Client: How can a minibinder satisfy a surface that mixes strand backbone, aromatic rings and charges of both signs? The target is a resolvase/invertase-type recombinase catalytic domain-containing protein from Kribbella antibiotica.

Its sequence is MKVVAYARWLEHLSETDIGEIQSKLFRAAHSRGLTVHYMFIDEPEGQHIFDIAISQLTRDGKKYFIVPSLEHLNHIEWGSPLKVVERLTFHKVEVIIVPQ

The starting binder, 84 residues long, is SEEEAREALEALIEFLREAAKSEEIREKLRDEKLAKRLAQIVFEVVREAPVSYAEAVEIVDLKEEIYGGEGGPPMIFRPRPRRR

Consultant: All structures and binding effects discussed here come from prediction, not measurement. The binder pairs a short strand with a target strand, lays its fourth helix against a target helix, and extends an arginine-rich tail along the surface. Each candidate is compared with the incumbent, the best design so far, and only improvements carry forward.

Client: What does p.Met75Asn do in the binder's strand?

Consultant: It is expected to reduce affinity sharply. Met75 makes backbone hydrogen bonds with target His37 and Met39 and rests against target Tyr38. With asparagine, the binder cannot be placed reliably. Since asparagine offers the same backbone groups, the likely loss is nonpolar cover for the tyrosine ring.

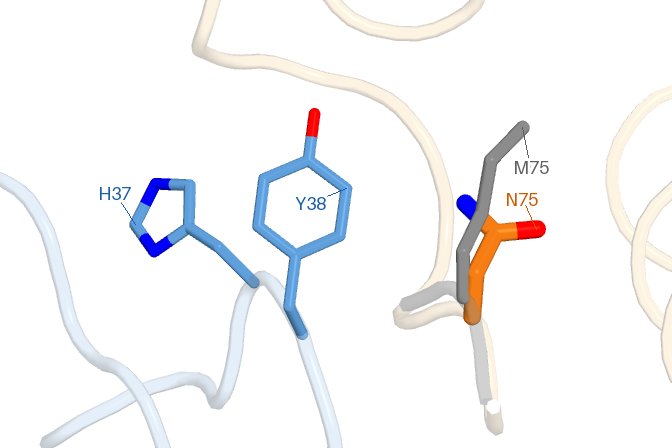
The p.Met75Asn site, with the old side chain in gray, the new one in orange, and target His37 and Tyr38 in blue. Dashes in these pictures mark polar contacts in a single prediction; only those that persist from model to model count as bonds in the text.

Client: And p.Val60Asn, in the fourth helix?

Consultant: A large drop in affinity is expected. Val60 nestles against target Tyr38 and Gln56, whereas the variant yields no trustworthy complex. Asparagine lacks valine's compact, branched shape and brings an amide that may be hard to satisfy here.

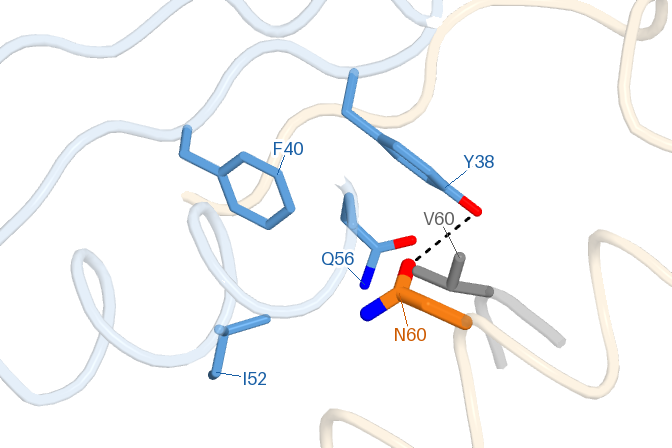
The p.Val60Asn replacement beside target Tyr38, Phe40, Ile52 and Gln56.

Client: What about reversing a loop charge with p.Glu70Lys?

Consultant: That is expected to reduce affinity. Neither residue holds a steady contact with the target. Elsewhere, packing shifts: binder Val57 takes over from Ala56 against target Ile52, for instance, and binder Arg82 leaves target Pro44. These changes do not clearly explain the decline.

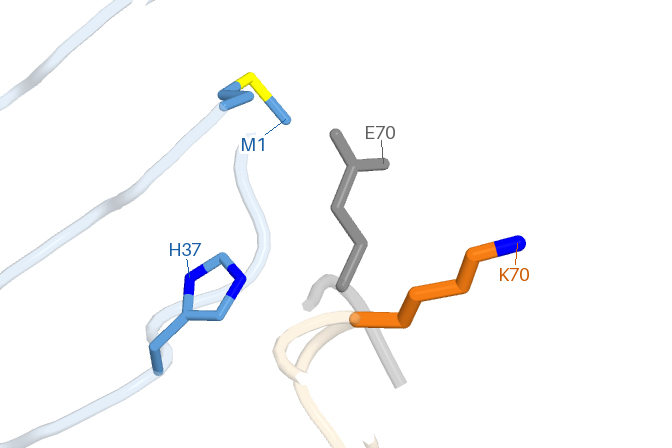
The p.Glu70Lys replacement with target Met1 and His37.

Client: How does p.Pro73Val fare, in the loop before the strand?

Consultant: Reduced affinity is expected. Pro73 only grazes target His37, and valine finds no lasting partner. Binder Pro74 gains contact with target Val36, while binder Pro79 loses target Glu43. Proline's rigidity may help position the strand.

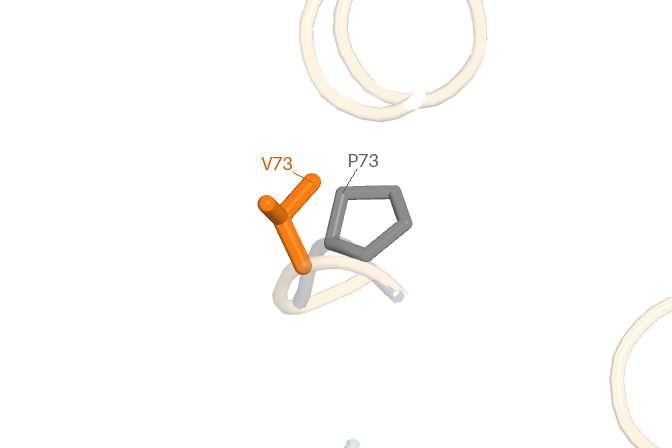
The p.Pro73Val site, with no target residue near enough to draw.

Client: Back in the fourth helix, what follows from p.Glu64Leu?

Consultant: The replacement is expected to reduce affinity greatly. Glu64 forms salt bridges with target Lys2 and Arg59 and a hydrogen bond with target Tyr38. Leucine's side chain can supply none of these, which plausibly explains why no dependable binding arrangement emerges.

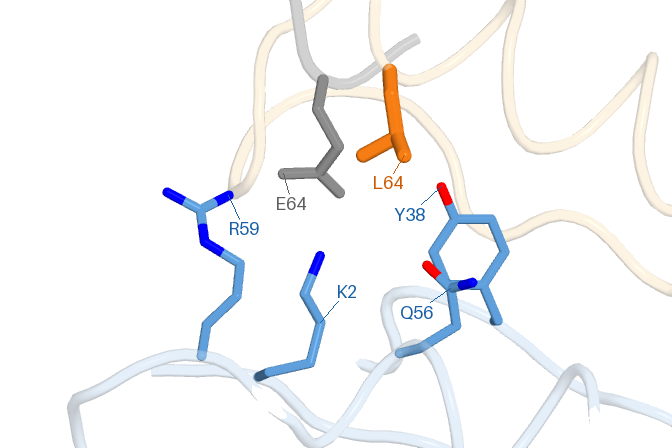
The p.Glu64Leu replacement among target Lys2, Tyr38, Gln56 and Arg59.

Client: And p.Arg80Glu, in the tail?

Consultant: Affinity is expected to fall steeply. Arg80 merely brushes target Trp9, yet the variant has no convincing placement, so direct contacts do not explain it. Repulsion is possible, since the tail runs past target Glu11, Glu15 and Glu43.

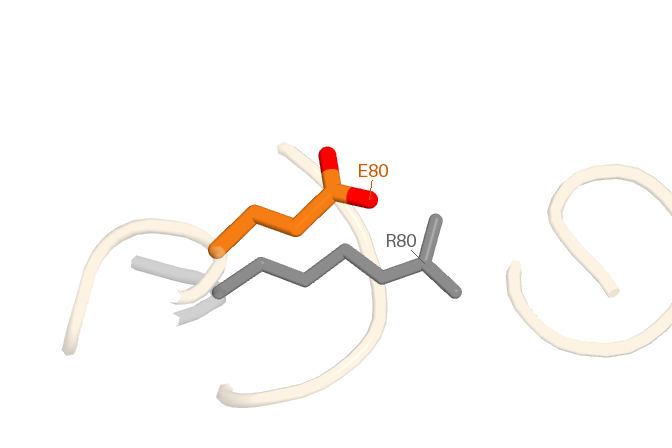
The p.Arg80Glu site, with no target residue within drawing range.

Client: What about p.Arg78Tyr, just after the strand?

Consultant: It is expected to reduce affinity severely. Arg78 pairs with the charge of target Glu15, hydrogen-bonds to target Gln22 and lies along target Ile18 and Ile41. With tyrosine, the complex becomes uncertain. A rigid, neutral ring probably cannot stand in for a flexible stalk with a charged tip.

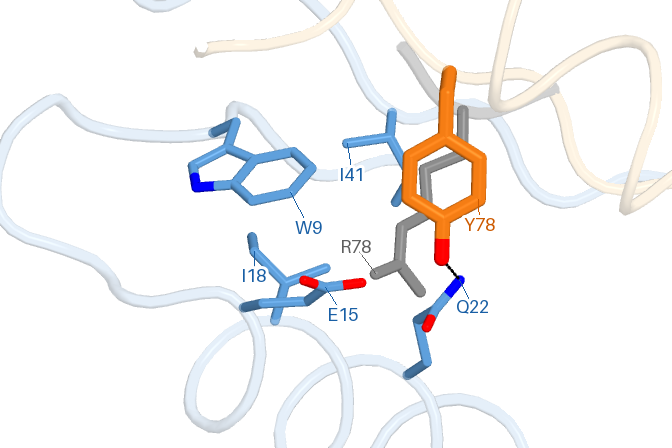
The p.Arg78Tyr replacement with target Trp9, Glu15, Ile18, Gln22 and Ile41.

Client: Near the end of the tail, what does p.Arg83Ser do?

Consultant: It is expected to enhance affinity, and this candidate becomes the incumbent. Neither residue engages the target steadily. Binder Pro79 even loses contact with target Trp9 and Glu43, and binder Arg82 with target Pro44, so the contacts leave the gain unexplained.

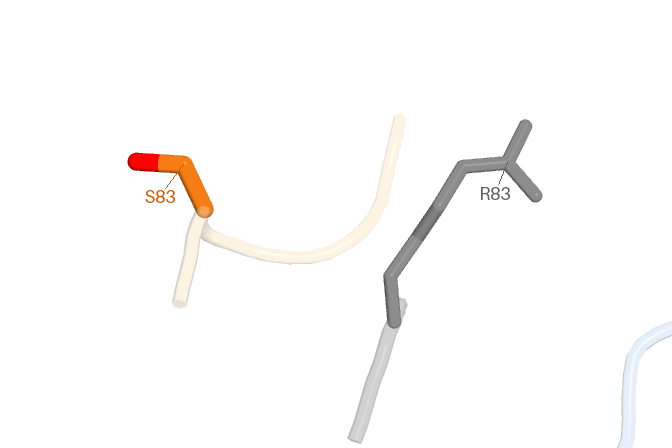
The p.Arg83Ser site, with the old binder overlaid on the new pose and no target residue close enough to show.

Client: How about p.Val60Phe in the helix?

Consultant: Much lower affinity is expected. Phenylalanine keeps valine's contacts with target Tyr38 and Gln56 and adds target Phe40 and Ile52, but binder Glu64 loses its hydrogen bond to Tyr38. The ring may crowd the site, touching more of the target while fitting it less well.

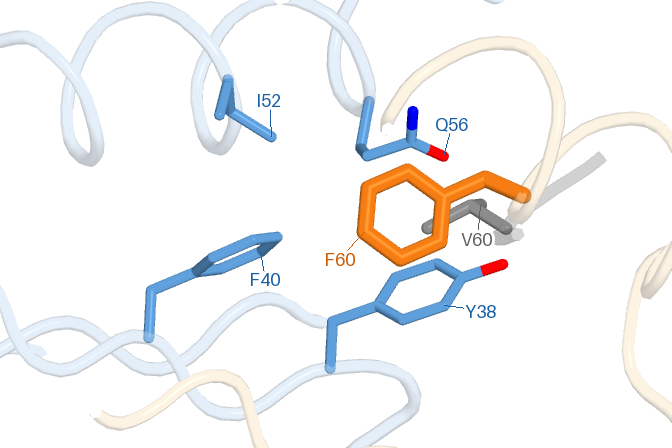
The p.Val60Phe replacement among target Tyr38, Phe40, Ile52 and Gln56.

Client: And p.Phe77Glu, in the strand?

Consultant: This is expected to reduce affinity heavily. Phe77 pairs its backbone with target Met39 and Ile41 and sets its ring against target Phe40. The glutamate variant has no reliable docked structure, perhaps because it trades aromatic packing for a charge that is costly to bury.

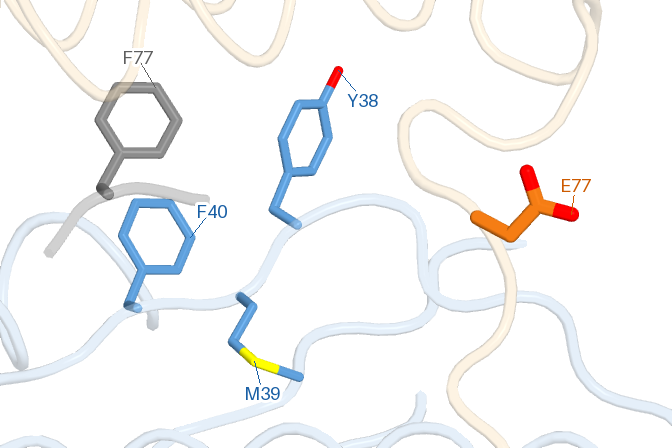
The p.Phe77Glu variant overlaid on the earlier design's pose, with target Tyr38, Met39 and Phe40.

Client: What happens in the helix with p.Val60Thr?

Consultant: Enhanced affinity is expected, so Thr60 joins Ser83 in the incumbent. Threonine preserves valine's packing against target Tyr38 and Gln56, and adds a hydrogen bond to Gln56 and a backbone-mediated one with Tyr38. Given the asparagine and phenylalanine results, polarity seems useful here when it comes in valine's small, branched shape.

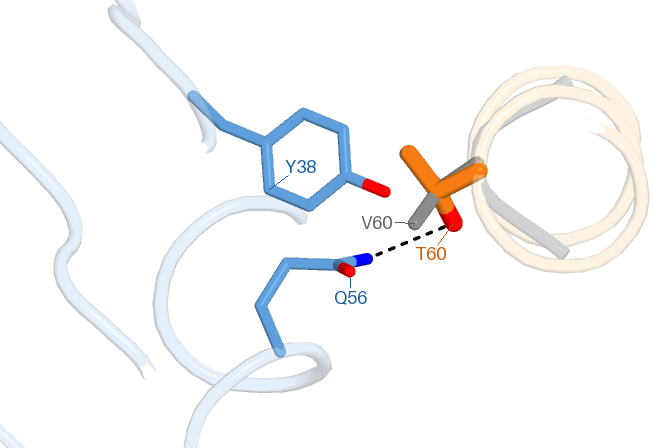
The p.Val60Thr replacement beside target Tyr38 and Gln56.

Client: What about p.Ile76Tyr, in the middle of the strand?

Consultant: It is expected to reduce affinity substantially. Both residues lie against target Phe26 and Met39, but with tyrosine, binder Arg78 loses contact with target Ile18. The larger ring may disturb its neighbor, though that is thin evidence for so large an effect.

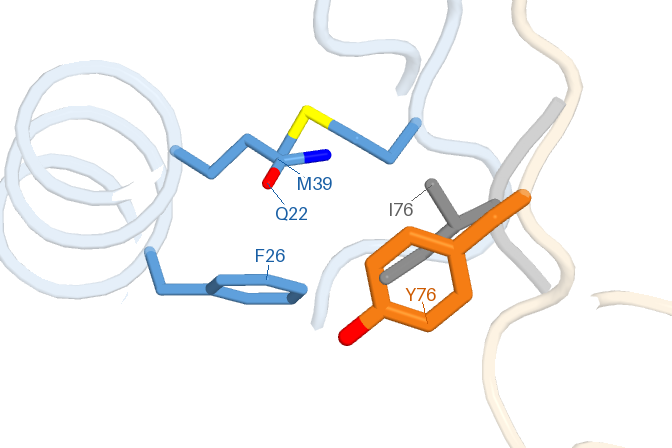
The p.Ile76Tyr replacement with target Gln22, Phe26 and Met39.

Client: And p.Lys63Leu, in the fourth helix?

Consultant: A steep loss of affinity is expected. Lys63 lies against target Tyr38, which leucine hardly reaches. Binder Val51 also loses its backbone hydrogen bond to target His48, and binder Arg78 parts from target Ile18. Lysine's long, unbranched chain may cover the ring better.

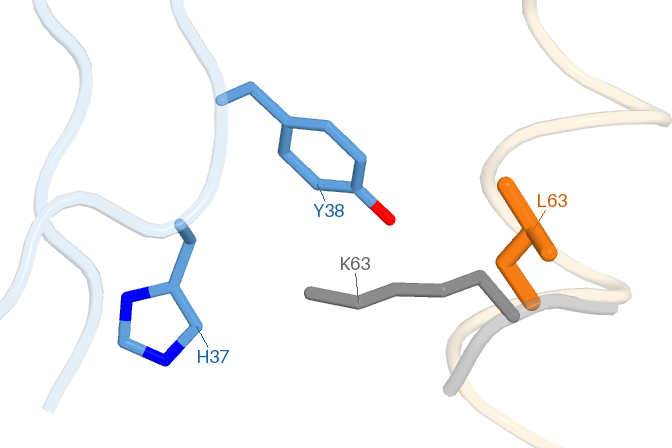
The p.Lys63Leu replacement near target His37 and Tyr38.

Client: In the loop before that helix, how does p.Val51Ser fare?

Consultant: It is expected to reduce affinity markedly. Valine's backbone hydrogen bond to target His48 disappears, and serine makes no stable contact. Binder Lys63 gains a bond to the backbone of target His37, but binder Thr60 loses its hydrogen bonds to the target and binder Arg78 leaves target Ile18. Valine may help seat the loop and helix together.

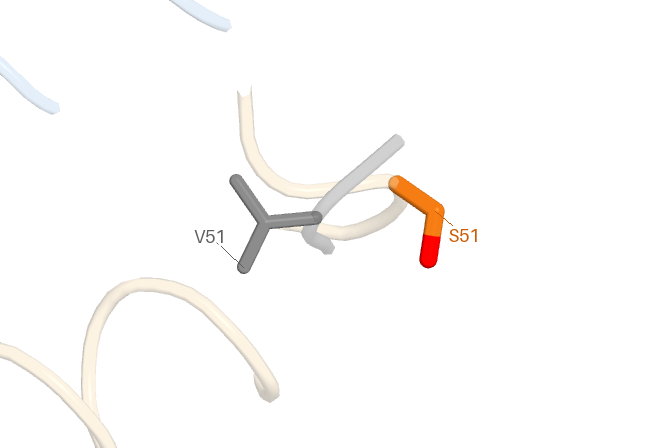
The p.Val51Ser site, with no target residue near enough to appear.

Client: What does p.Arg78Leu do in the tail?

Consultant: Affinity is expected to drop sharply. Leucine retains target Ile41 but gives up arginine's packing against target Trp9 and Ile18, its salt bridge to target Glu15 and its hydrogen bond to target Gln22. As with tyrosine, a neutral side chain appears insufficient.

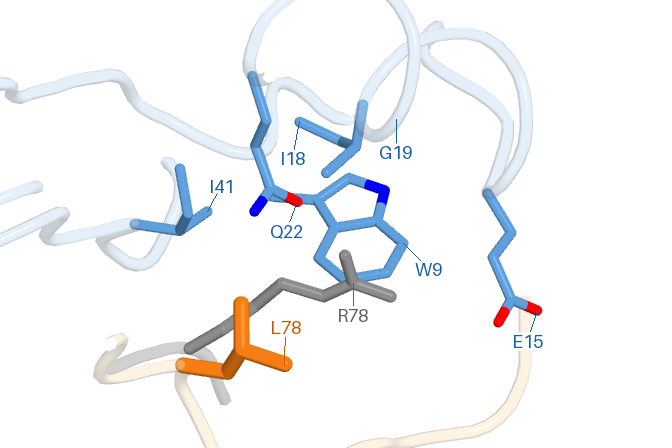
The p.Arg78Leu replacement with target Trp9, Glu15, Ile18, Gln22 and Ile41.

Client: What about p.Met75Trp in the strand?

Consultant: It is expected to leave affinity about unchanged, so the incumbent stays. Tryptophan keeps the backbone bonds to target His37 and Met39 and the packing against target Tyr38. New contacts, such as binder Phe77 against Tyr38, may offset the loss of binder Glu64's hydrogen bond to that tyrosine.

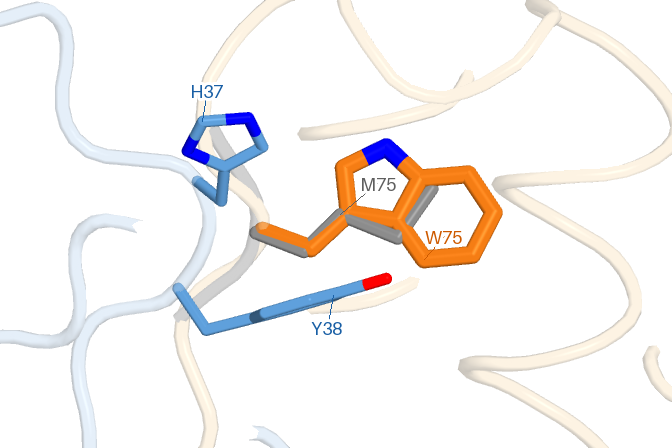
The p.Met75Trp replacement beside target His37 and Tyr38.

Client: And p.Met75Leu at the same position?

Consultant: That is expected to enhance affinity, and it enters the incumbent. Leucine has methionine's backbone bonds to target His37 and Met39 and likewise meets target Tyr38, so the contacts alone do not explain the gain. The position seems to prefer a nonpolar side chain, and leucine may give up less flexibility on binding.

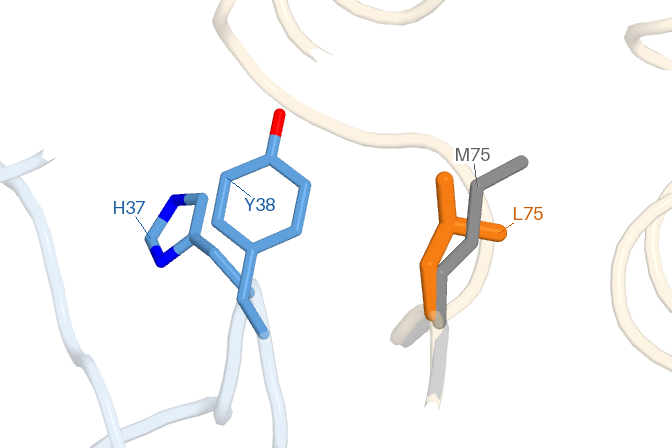
The p.Met75Leu replacement beside target His37 and Tyr38.

Client: Which design comes out best overall?

Consultant: The one carrying p.Val60Thr/p.Met75Leu/p.Arg83Ser, a combination expected to enhance affinity greatly over the start. Its interface is predicted with confidence.

Its sequence is SEEEAREALEALIEFLREAAKSEEIREKLRDEKLAKRLAQIVFEVVREAPVSYAEAVEITDLKEEIYGGEGGPPLIFRPRPRSR

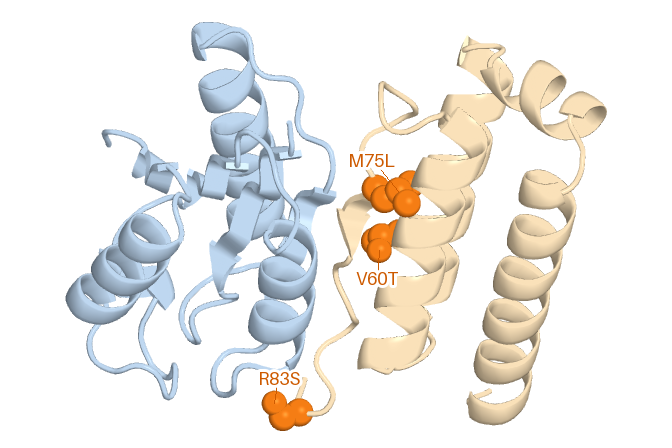
The final complex, with the target pale blue, the binder pale orange, and the side chains from p.Val60Thr/p.Met75Leu/p.Arg83Ser as orange spheres.

Client: So what does this target want from a binder?

Consultant: The predictions favor a strand that pairs with target His37, Met39 and Ile41 and carries nonpolar side chains: binder Leu75 against target Tyr38, Ile76 against target Phe26 and Met39, and Phe77 against target Phe40.

In the binder's helix, they favor small, branched, hydrogen-bonding Thr60, long Lys63 against target Tyr38, and acidic Glu64 facing target Lys2 and Arg59. Binder Tyr53 and Asp61 add packing and a salt bridge, though no candidate tests them. In the binder's loops, Arg78 supplies reach and a positive charge for target Glu15, while Val51, Glu70, Pro73, Arg80 and Ser83 are preferred for less evident reasons.

They disfavor asparagine at binder position 60 or 75, aromatic bulk at 60 or 76, acid at 77 or 80, and uncharged replacements at 63, 64 or 78.